Client: The target is lysyl-tRNA synthetase from Photobacterium, and the sequence may cover one domain of it. The binder is a nanobody, and both chains are numbered sequentially as shown.

Target sequence: MKLSQLKHWLKSSEGQIPKCVLTSYAGQSDYLMEIEYKHQLAPLKNEQDEMLYFQSIEQVKSLLRPLGITSVVLRIIDPYDEFSPDGQLSTCREDMIISL

Starting nanobody: QVQLVESGGGPVEAGGSLRLSCAASGRISIGYSLAWFRQAPGKEREFLSVLSLGSGSTSIADSVKGRFTMSRDPAKITVYLQMNGLKPEDTAVYYCAAVRLYYSGGDSSTLKVHDWGQGTQVTVSS

Predicted structure:
């Protein structure tokens, strides 16, 4: 989903606030934003269809609060928390709700 | 961390061609782009090109447009820099870099380097 499409959708969408998921890997401060649309998560992108990242939760707040979004799910993924018996890395996921 | 290994550098005569490779591994996703930079002795690193791993789109710096092209192997996370019509001024250490595009307010974004490769030397003799 392009940033311009999100902004347009929220202006025309009455009372319907989409679920927003911020995904980050443990030990990093980079956040990927995904927006729920038709029961699927779509990553936020620029006008050239390139994925946009956020360097802080404060940048996320500065974008989303003016659009009427007051909470997000923060999803932390750690691909190194567990190792399978065959030596393949497994991932752990932790979700929490953050007020904006 | 993204691990980046450049190869394909070396000596080449003026007017010749060289193909650099950069193999990426580690925590890399389609949200990354891979870029080429170079650094001549006593100068700052110069951006040359970038390829989006998600879209496959490329951008080439004006200084090398028409001579250099960037491409990828879709079966691997490997990108290439094809350098044609090489000149002595192209002598530099060439770096692969993992970069991301960040929101910077309004409708703006900024490209930042996350990881550098070790570099590969290209030496163009006259």
């Amino acid at each position: 989903m392009k940033l311009s499409q999100l902004k347009h959708w929220l202006k025309s969408s009455e009372g319907q606030i989409p679920k927003c998921v911020l995904t980050s890997y443990a030990g990093q401060s980079d956040y990927l934003m995904e927006i729920e649309y038709k029961h699927q998560l779509a990553p936020l992108k620029n006008e050239q269809d390139e994925m946009l990242y956020f360097q802080s939760i404060e940048q996320v707040k500065s974008l989303l609060r003016p659009l009427g979004i007051t909470s997000v799910v923060l999803r932390i993924i750690d691909p190194y928390d567990e190792f399978s018996p065959d030596g393949q890395l497994s991932t752990c996921r932790e979700d929490m709700i953050i007020s904006l | 961390q993204v691990q980046l290994v450049e190869s394909g550098g070396g000596p080449v005569e003026a007017g010749g061609s060289l193909r650099l490779s950069c193999a990426a591994s580690g925590r890399i996703s389609i949200g990354y782009s891979l870029a080429w930079f170079r650094q001549a002795p006593g100068k700052e690193r110069e951006f040359l090109s970038v390829l989006s791993l998600g879209s496959g789109s490329t951008s080439i710096a004006d200084s090398v447009k028409g001579r250099f092209t960037m491409s990828r192997d879709p079966a691997k996370i490997t990108v290439y820099l094809q350098m044609n019509g090489l000149k002595p001024e192209d002598t530099a250490v060439y770096y692969c870099a993992a970069v991301r595009l960040y929101y910077s307010g309004g409708d703006s974004s900024t490209l930042k380097v996350h990881d550098w490769g070790q570099g590969t030397q290209v030496t163009v003799s006259s």

Where does the nanobody sit?

Consultant: Mostly through CDR3, the longest of its three binding loops. Binder R100 forms a salt bridge with target D30 and packs against target Y53. L101 packs on target E50 and L52, and its backbone pairs with that of Y53. Y102 hydrogen-bonds to D30 and lies against D30, Y53, F54 and Q55. Y103 fills a greasy patch of target L3, F54 and L63, with backbone hydrogen bonds to Y53 and Q59. D107 forms a salt bridge with target K7. All structures and binding effects discussed here are computed from models, not measured, so each is a prediction.

Client: The first step makes three edits to this reference: G31H in CDR1, with Y102K and K112R in CDR3. G31 grazes target Y53, K112 grazes target Q55, and Y102 has the contacts you describe. What follows?

Consultant: Predicted affinity is much lower, so the reference stays. The model finds no dependable placement for the edited nanobody, leaving no new contacts to read. Losing an aromatic ring at 102 may hurt, but a lysine near acidic D30 looks reasonable on charge alone, and three edits arrive together.

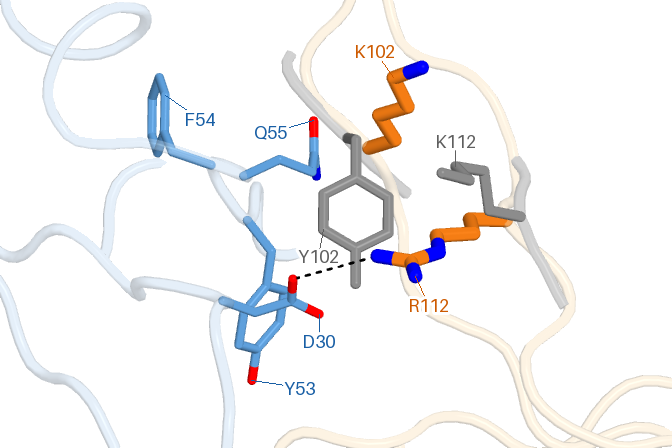
Y102K and K112R near target D30, Y53, F54 and Q55, with the old side chains gray, the new ones orange and the target residues blue. The close-ups each come from a single predicted structure, whose polar contacts are dashed; only those that persist from model to model count as bonds in the text.

Client: The next step combines R27W, Y102F and K112Q. R27, in CDR1, just reaches target P79; Y102 and K112 are as before. Does phenylalanine serve at 102?

Consultant: The predicted effect is strongly negative, and the reference is unchanged. Again the modelled complex is too uncertain to give contacts. Phenylalanine keeps the ring but lacks the hydroxyl, so losing the hydrogen bond to D30 may contribute. The other two edits could matter as well.

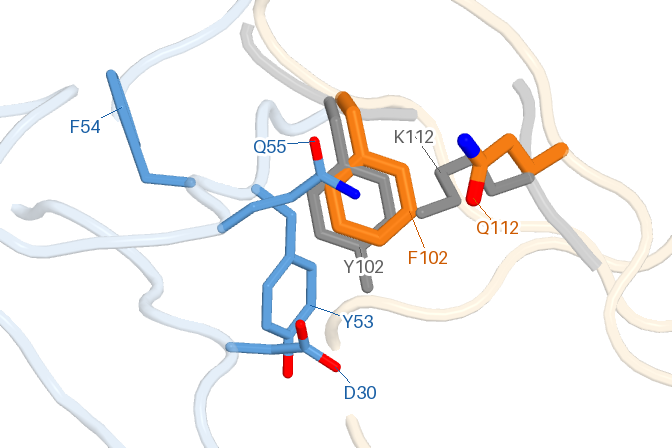
Y102F and K112Q beside target D30, Y53, F54 and Q55.

Client: Now R100W and H114Y, both in CDR3. R100 holds the salt bridge to target D30 and packs on Y53, while H114 has a marginal contact with D30. How does this pair do?

Consultant: It is a far poorer predicted binder, and neither edit is kept. No reliable arrangement emerges. Tryptophan can offer an aromatic surface to Y53 but no positive charge to D30, a likely part of the problem, though H114Y is not tested separately.

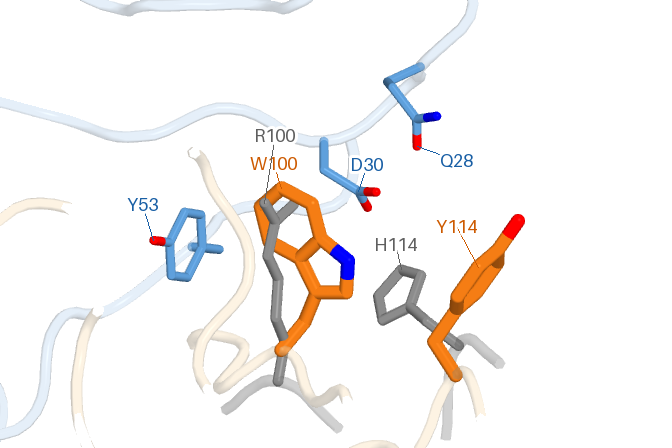
R100W and H114Y near target Q28, D30 and Y53.

Client: The following step changes three CDR3 contacts: Y102K, Y103W and D107L. Between them, the old residues cover target D30, the L3, F54 and L63 patch, and the salt bridge to K7. What is predicted?

Consultant: Much lower affinity; the reference stands. The model cannot place this variant with confidence. Leucine at 107 cannot pair with the positive charge of K7, which probably costs something, but the step cannot divide the loss among its edits.

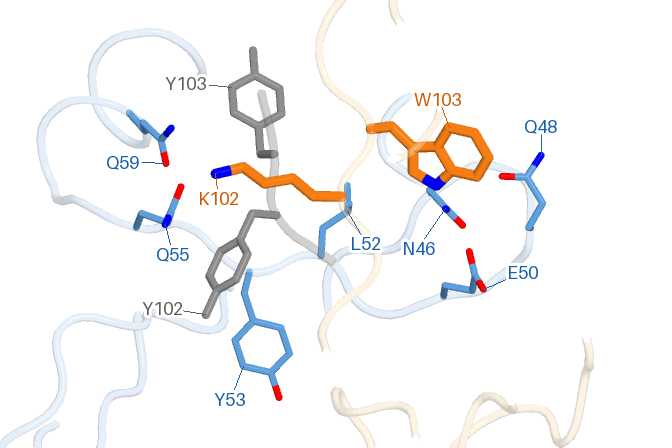
Y102K and Y103W, laid onto the earlier design's pose, near target L52, Y53, Q55 and Q59.

Client: Next come R100I and S109N. R100 is the partner of target D30; S109 lightly touches target N46 and L52. Can isoleucine stand in for arginine?

Consultant: Not in this combination: the predicted effect is heavily negative, and the reference remains as it is. The binding pose is unresolved. Isoleucine, like tryptophan, brings no charge for D30, which is the likeliest reason, with the caveat that S109N comes along.

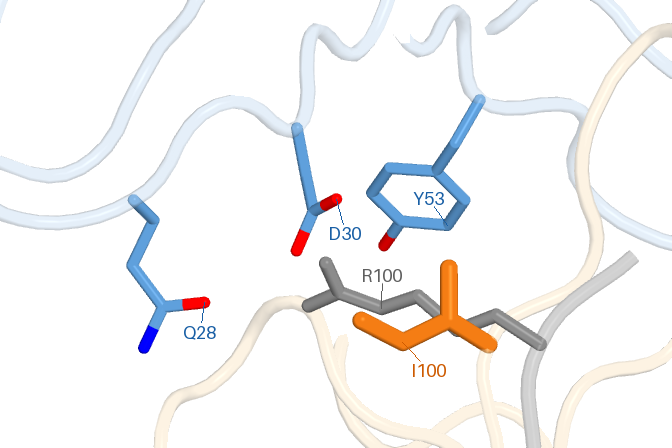
R100I near target Q28, D30 and Y53.

Client: This step has S29F and G31V in CDR1, with S109Q in CDR3. S29 has no steady target contact, G31 skims Y53, and S109 skims N46 and L52. What changes?

Consultant: Predicted affinity is essentially level, so the reference is retained. The pose moves somewhat. F29 now packs on target P79, V31 on Y53, and Q109 on N46 and L52, with a hydrogen bond to N46. The contacts don't explain why these additions bring no gain; the shifted pose may offset them.

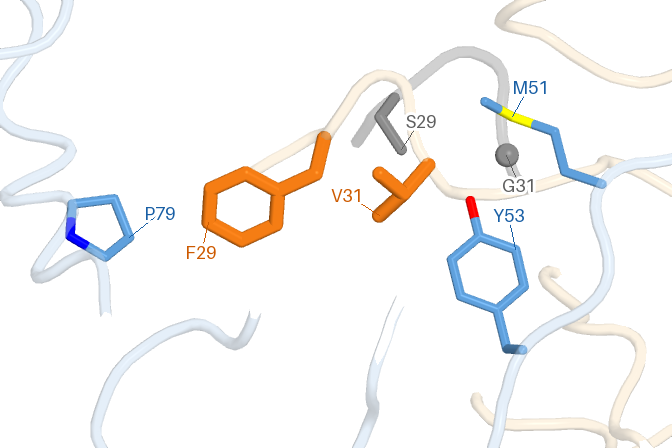
S29F and G31V near target M51, Y53 and P79.

Client: Then Y103R, G106V and K112D. Y103 occupies the greasy patch, G106 brushes target L3 and K7, and K112 brushes Q55. Does arginine suit position 103?

Consultant: This is a far poorer predicted binder, and the reference carries on unaltered. The contacts cannot be read with any confidence. A charged side chain is probably a bad match for L3, F54 and L63, although G106V and K112D may add to the loss.

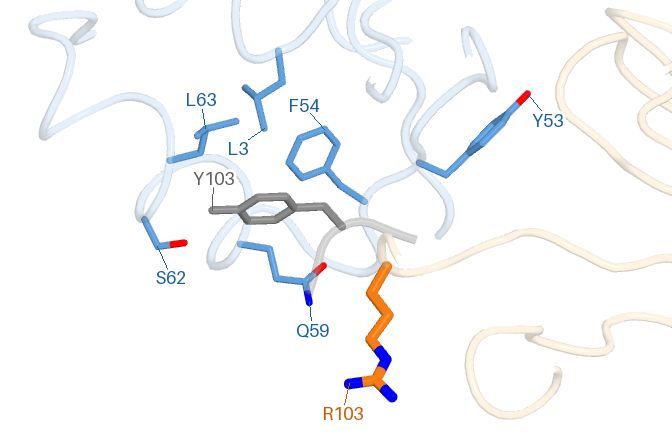
Y103R, laid onto the earlier design's pose, near target L3, F54, Q59 and L63.

Client: The next step pairs Y102S with S109Q. Y102 reaches target D30, Y53, F54 and Q55; S109 has its light touch on N46 and L52. What does the small serine do?

Consultant: The predicted effect is close to neutral, and the reference holds. The pose shifts. S102 hydrogen-bonds to Q55 and packs there, giving up D30, while Q109 hydrogen-bonds to N46. Elsewhere, S57 gains a hydrogen bond to E50, Y103 packs on L52, and K112 packs on Q55. These new polar contacts plausibly make up for the lost tyrosine.

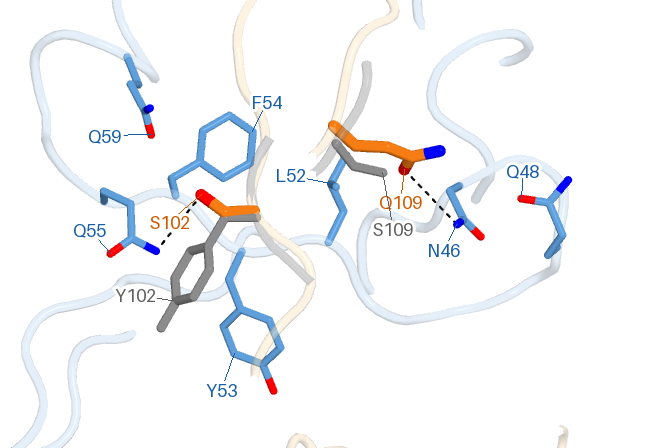
Y102S and S109Q near target N46, L52, F54 and Q55.

Client: Now I30T in CDR1 and L101R in CDR3. I30 has no steady target contact; L101 packs on E50 and L52, with its backbone paired to Y53. What happens?

Consultant: Predicted affinity is higher, and both edits enter the reference. Within a shifted pose, R101 forms a salt bridge with E50 and still packs on L52, keeping the backbone pairing. T30 merely grazes M51. Opposite charges at 101 and E50 are the likely benefit, though I30T isn't isolated.

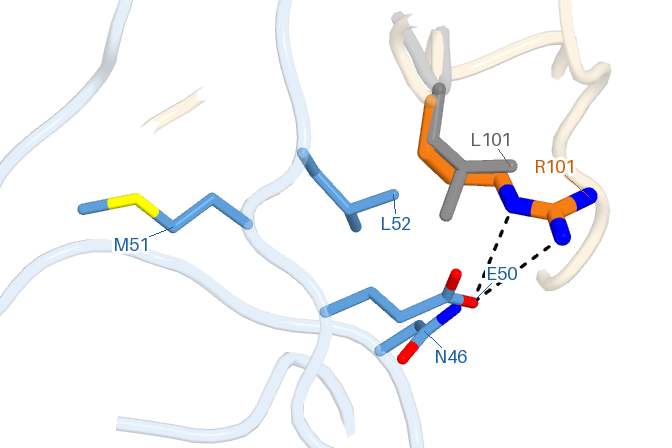
L101R near target N46, E50, M51 and L52.

Client: On that updated reference, the next step makes Y32S in CDR1 and G54S in CDR2. Neither old residue has a steady target contact. Is there any effect?

Consultant: A large one: this is a far better predicted binder, and both serines are carried forward. S54 packs on target M51 and S32 grazes Y53. Nearby, T30 packs on L32 and makes a backbone hydrogen bond to Y53, and the S55 side chain hydrogen-bonds to the backbone of D49. Y102 loses its packing on F54. The broader contact through CDR1 and CDR2 probably outweighs that, but the edits' shares are unknown.

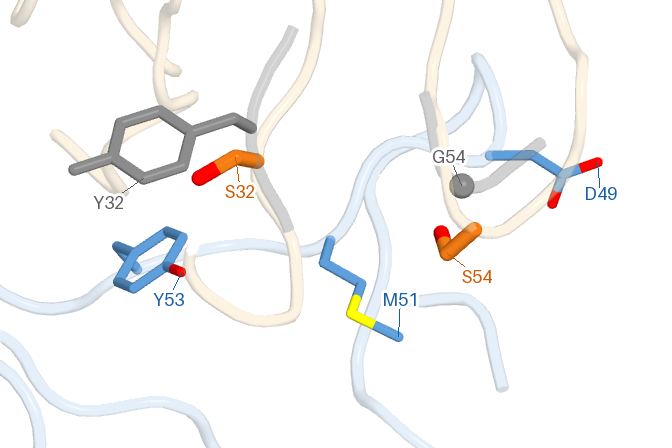
Y32S and G54S near target D49, M51 and Y53.

Client: The next edits are G31N, V99A and R100K. G31 lightly touches target L32, M51 and Y53; V99 has no steady contact; R100 bridges to D30 and packs on Y53. How does the trio fare?

Consultant: It is a better predicted binder, and all three edits join the reference. N31 packs on L32, M51 and Y53, with a backbone hydrogen bond to Y53. K100 keeps the salt bridge and the packing, and adds a hydrogen bond to Q28. A99 still touches nothing steadily. S57 gains a side-chain hydrogen bond to the backbone of Q48, while T30 loses its contacts with L32 and Y53. Fuller contact at 31 and a retained positive charge at 100 plausibly help.

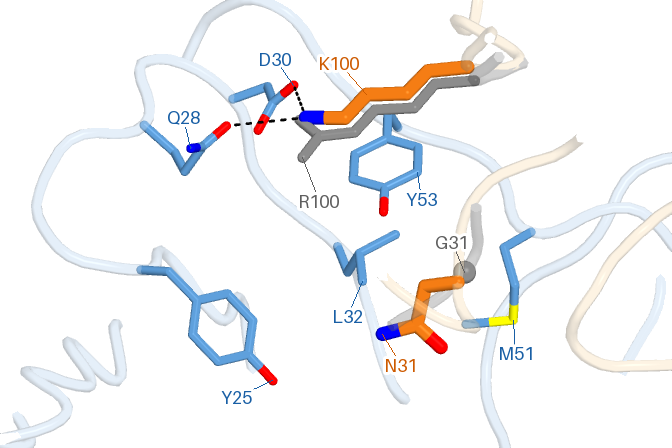
G31N and R100K near target Q28, D30, L32, M51 and Y53.

Client: From there, the step is N31W with Y102V. N31 has the contacts just described, and Y102 again reaches D30, Y53, F54 and Q55. Does more bulk at 31 pay?

Consultant: Predicted affinity falls sharply, and the reference keeps N31 and Y102. W31 retains the old contacts and adds packing on T23, so its contacts don't account for the drop. V102 touches only Q55, and Y103 loses packing on Q59. Valine cannot replace tyrosine's hydrogen bond to D30, a probable cost, but the pair is not separated.

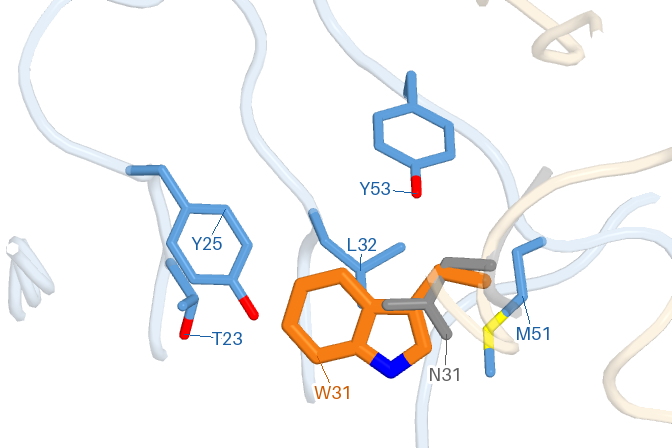
N31W near target T23, L32, M51 and Y53.

Client: Next are S32D, R101I and Y103G. S32 grazes target Y53, R101 pairs with E50, and Y103 packs on L3, F54, Q59 and L63 with backbone bonds to Y53 and Q59. What is the result?

Consultant: The predicted effect is strongly negative, and none of the three is adopted. No trustworthy pose is available. Isoleucine loses the charge facing E50, and glycine has no side chain to fill the greasy patch; either could contribute.

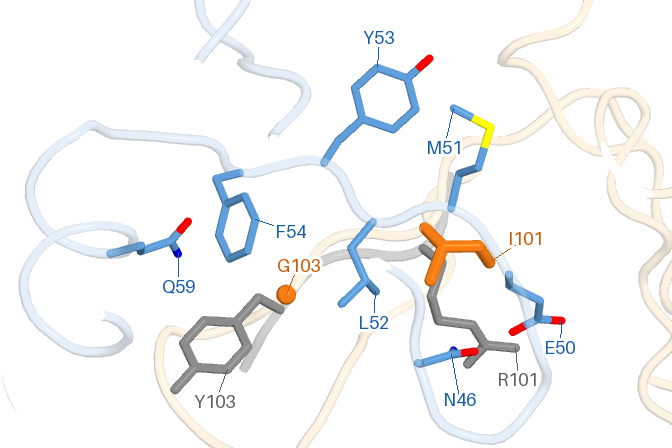
R101I and Y103G near target E50, L52, F54 and Q59.

Client: The step after that is Y103V with L111R. Y103 has those same contacts, and L111 just meets target E50. Is a smaller greasy residue enough at 103?

Consultant: In this pairing it is a far poorer predicted binder, so the reference is kept. The model gives no firm contacts for it. Valine is greasy but smaller than tyrosine and not aromatic, so it probably fills the patch less well. L111R places a positive charge near E50, which gives no obvious reason for the loss.

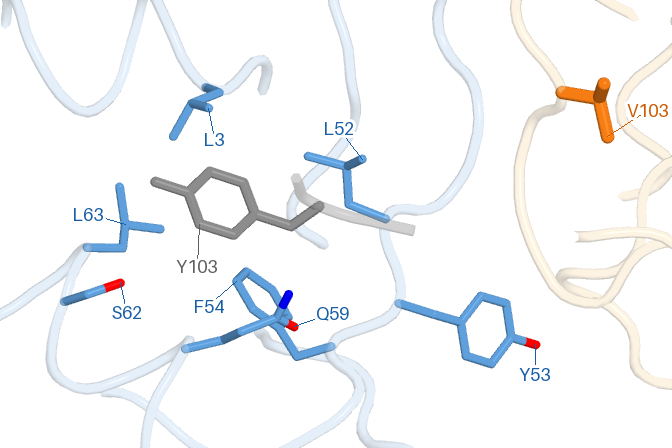
Y103V, laid onto the earlier design's pose, near target L3, F54, Q59 and L63.

Client: Now K100N, Y103T and G106A. K100 binds target Q28 and D30 and packs on Y53, Y103 sits in its patch, and G106 makes a backbone hydrogen bond to K7. What does the prediction say?

Consultant: Affinity is much lower, and the reference does not change. The placement is once more too doubtful to interpret. Asparagine has no positive charge for D30, and threonine is small and lacks a ring, so both are plausible contributors. G106A can't be judged apart from them.

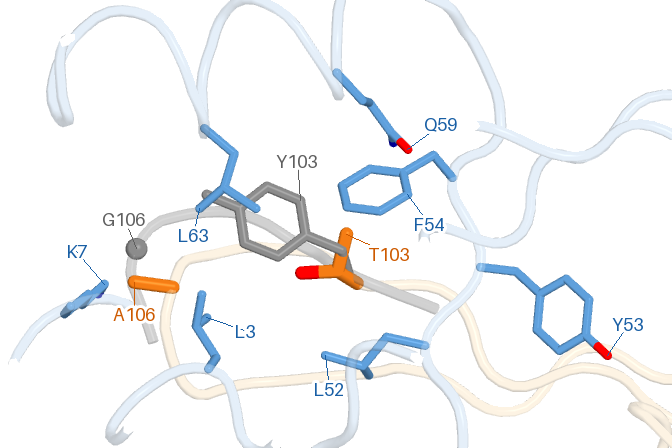
Y103T and G106A near target L3, K7, F54, Q59 and L63.

Client: The next step makes S33D in CDR1 and S52K in CDR2. S33 lightly touches target E50, and S52 packs on it. How do these compare?

Consultant: Together they make a far poorer predicted binder, and both serines stay in the reference. D33 puts a negative charge close to the negative E50, the likely fault. K52 still packs on E50, but the pose shifts: N31 loses L32, and S55 and S57 lose their hydrogen bonds to the backbones of D49 and Q48.

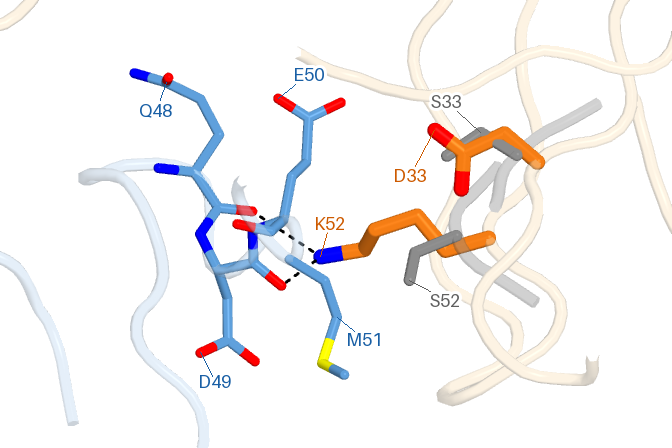
S33D and S52K near target Q48, D49, E50 and M51.

Client: Which design is the overall best, then?

Consultant: The reference as it now stands, with I30T, G31N, Y32S, G54S, V99A, R100K and L101R. It is a far better predicted binder than the start, with a confidently modelled interface, though whether it really binds is unknown.

Final nanobody: QVQLVESGGGPVEAGGSLRLSCAASGRISTNSSLAWFRQAPGKEREFLSVLSLSSGSTSIADSVKGRFTMSRDPAKITVYLQMNGLKPEDTAVYYCAAAKRYYSGGDSSTLKVHDWGQGTQVTVSS

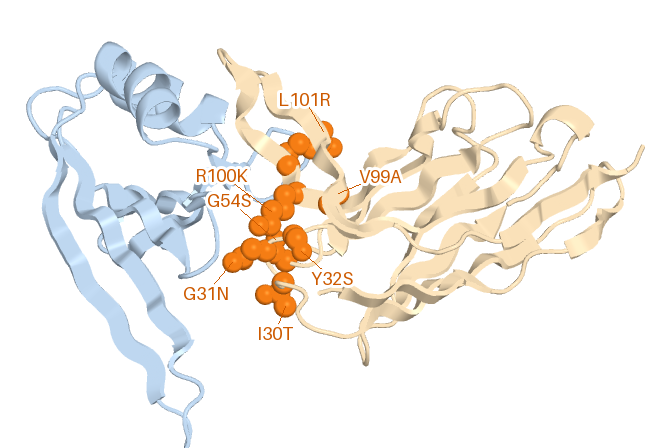
The whole final complex, with the target pale blue, the nanobody pale orange, and the side chains that differ from the start as orange spheres.

Client: What does this target want from a binder?

Consultant: The predictions favor matching its charges first. Position 100 wants a positive side chain for D30: arginine and lysine serve, while tryptophan, isoleucine and asparagine all appear in failing steps. Position 101 favors arginine for E50, and acid near E50, as in S33D, is best avoided. D107 is worth keeping for K7, though its one replacement comes in a crowded step.

Position 103 favors tyrosine against L3, F54 and L63. Tryptophan, arginine, glycine, valine and threonine each coincide with a large predicted loss, though never alone. Tyrosine also looks the safest choice at 102, yet serine holds level alongside S109Q, so it is not strictly required.

In CDR1 and CDR2, modest polar residues suit the surface around Q48 to Y53: N31, S52, S54, S55 and S57 all make contact there. At 31, valine is neutral in its step, while histidine and tryptophan appear in losing ones, so extra bulk is no safe bet. G106 is best left alone, since both replacements sit in failing steps, but those steps also change Y103, so the evidence is indirect.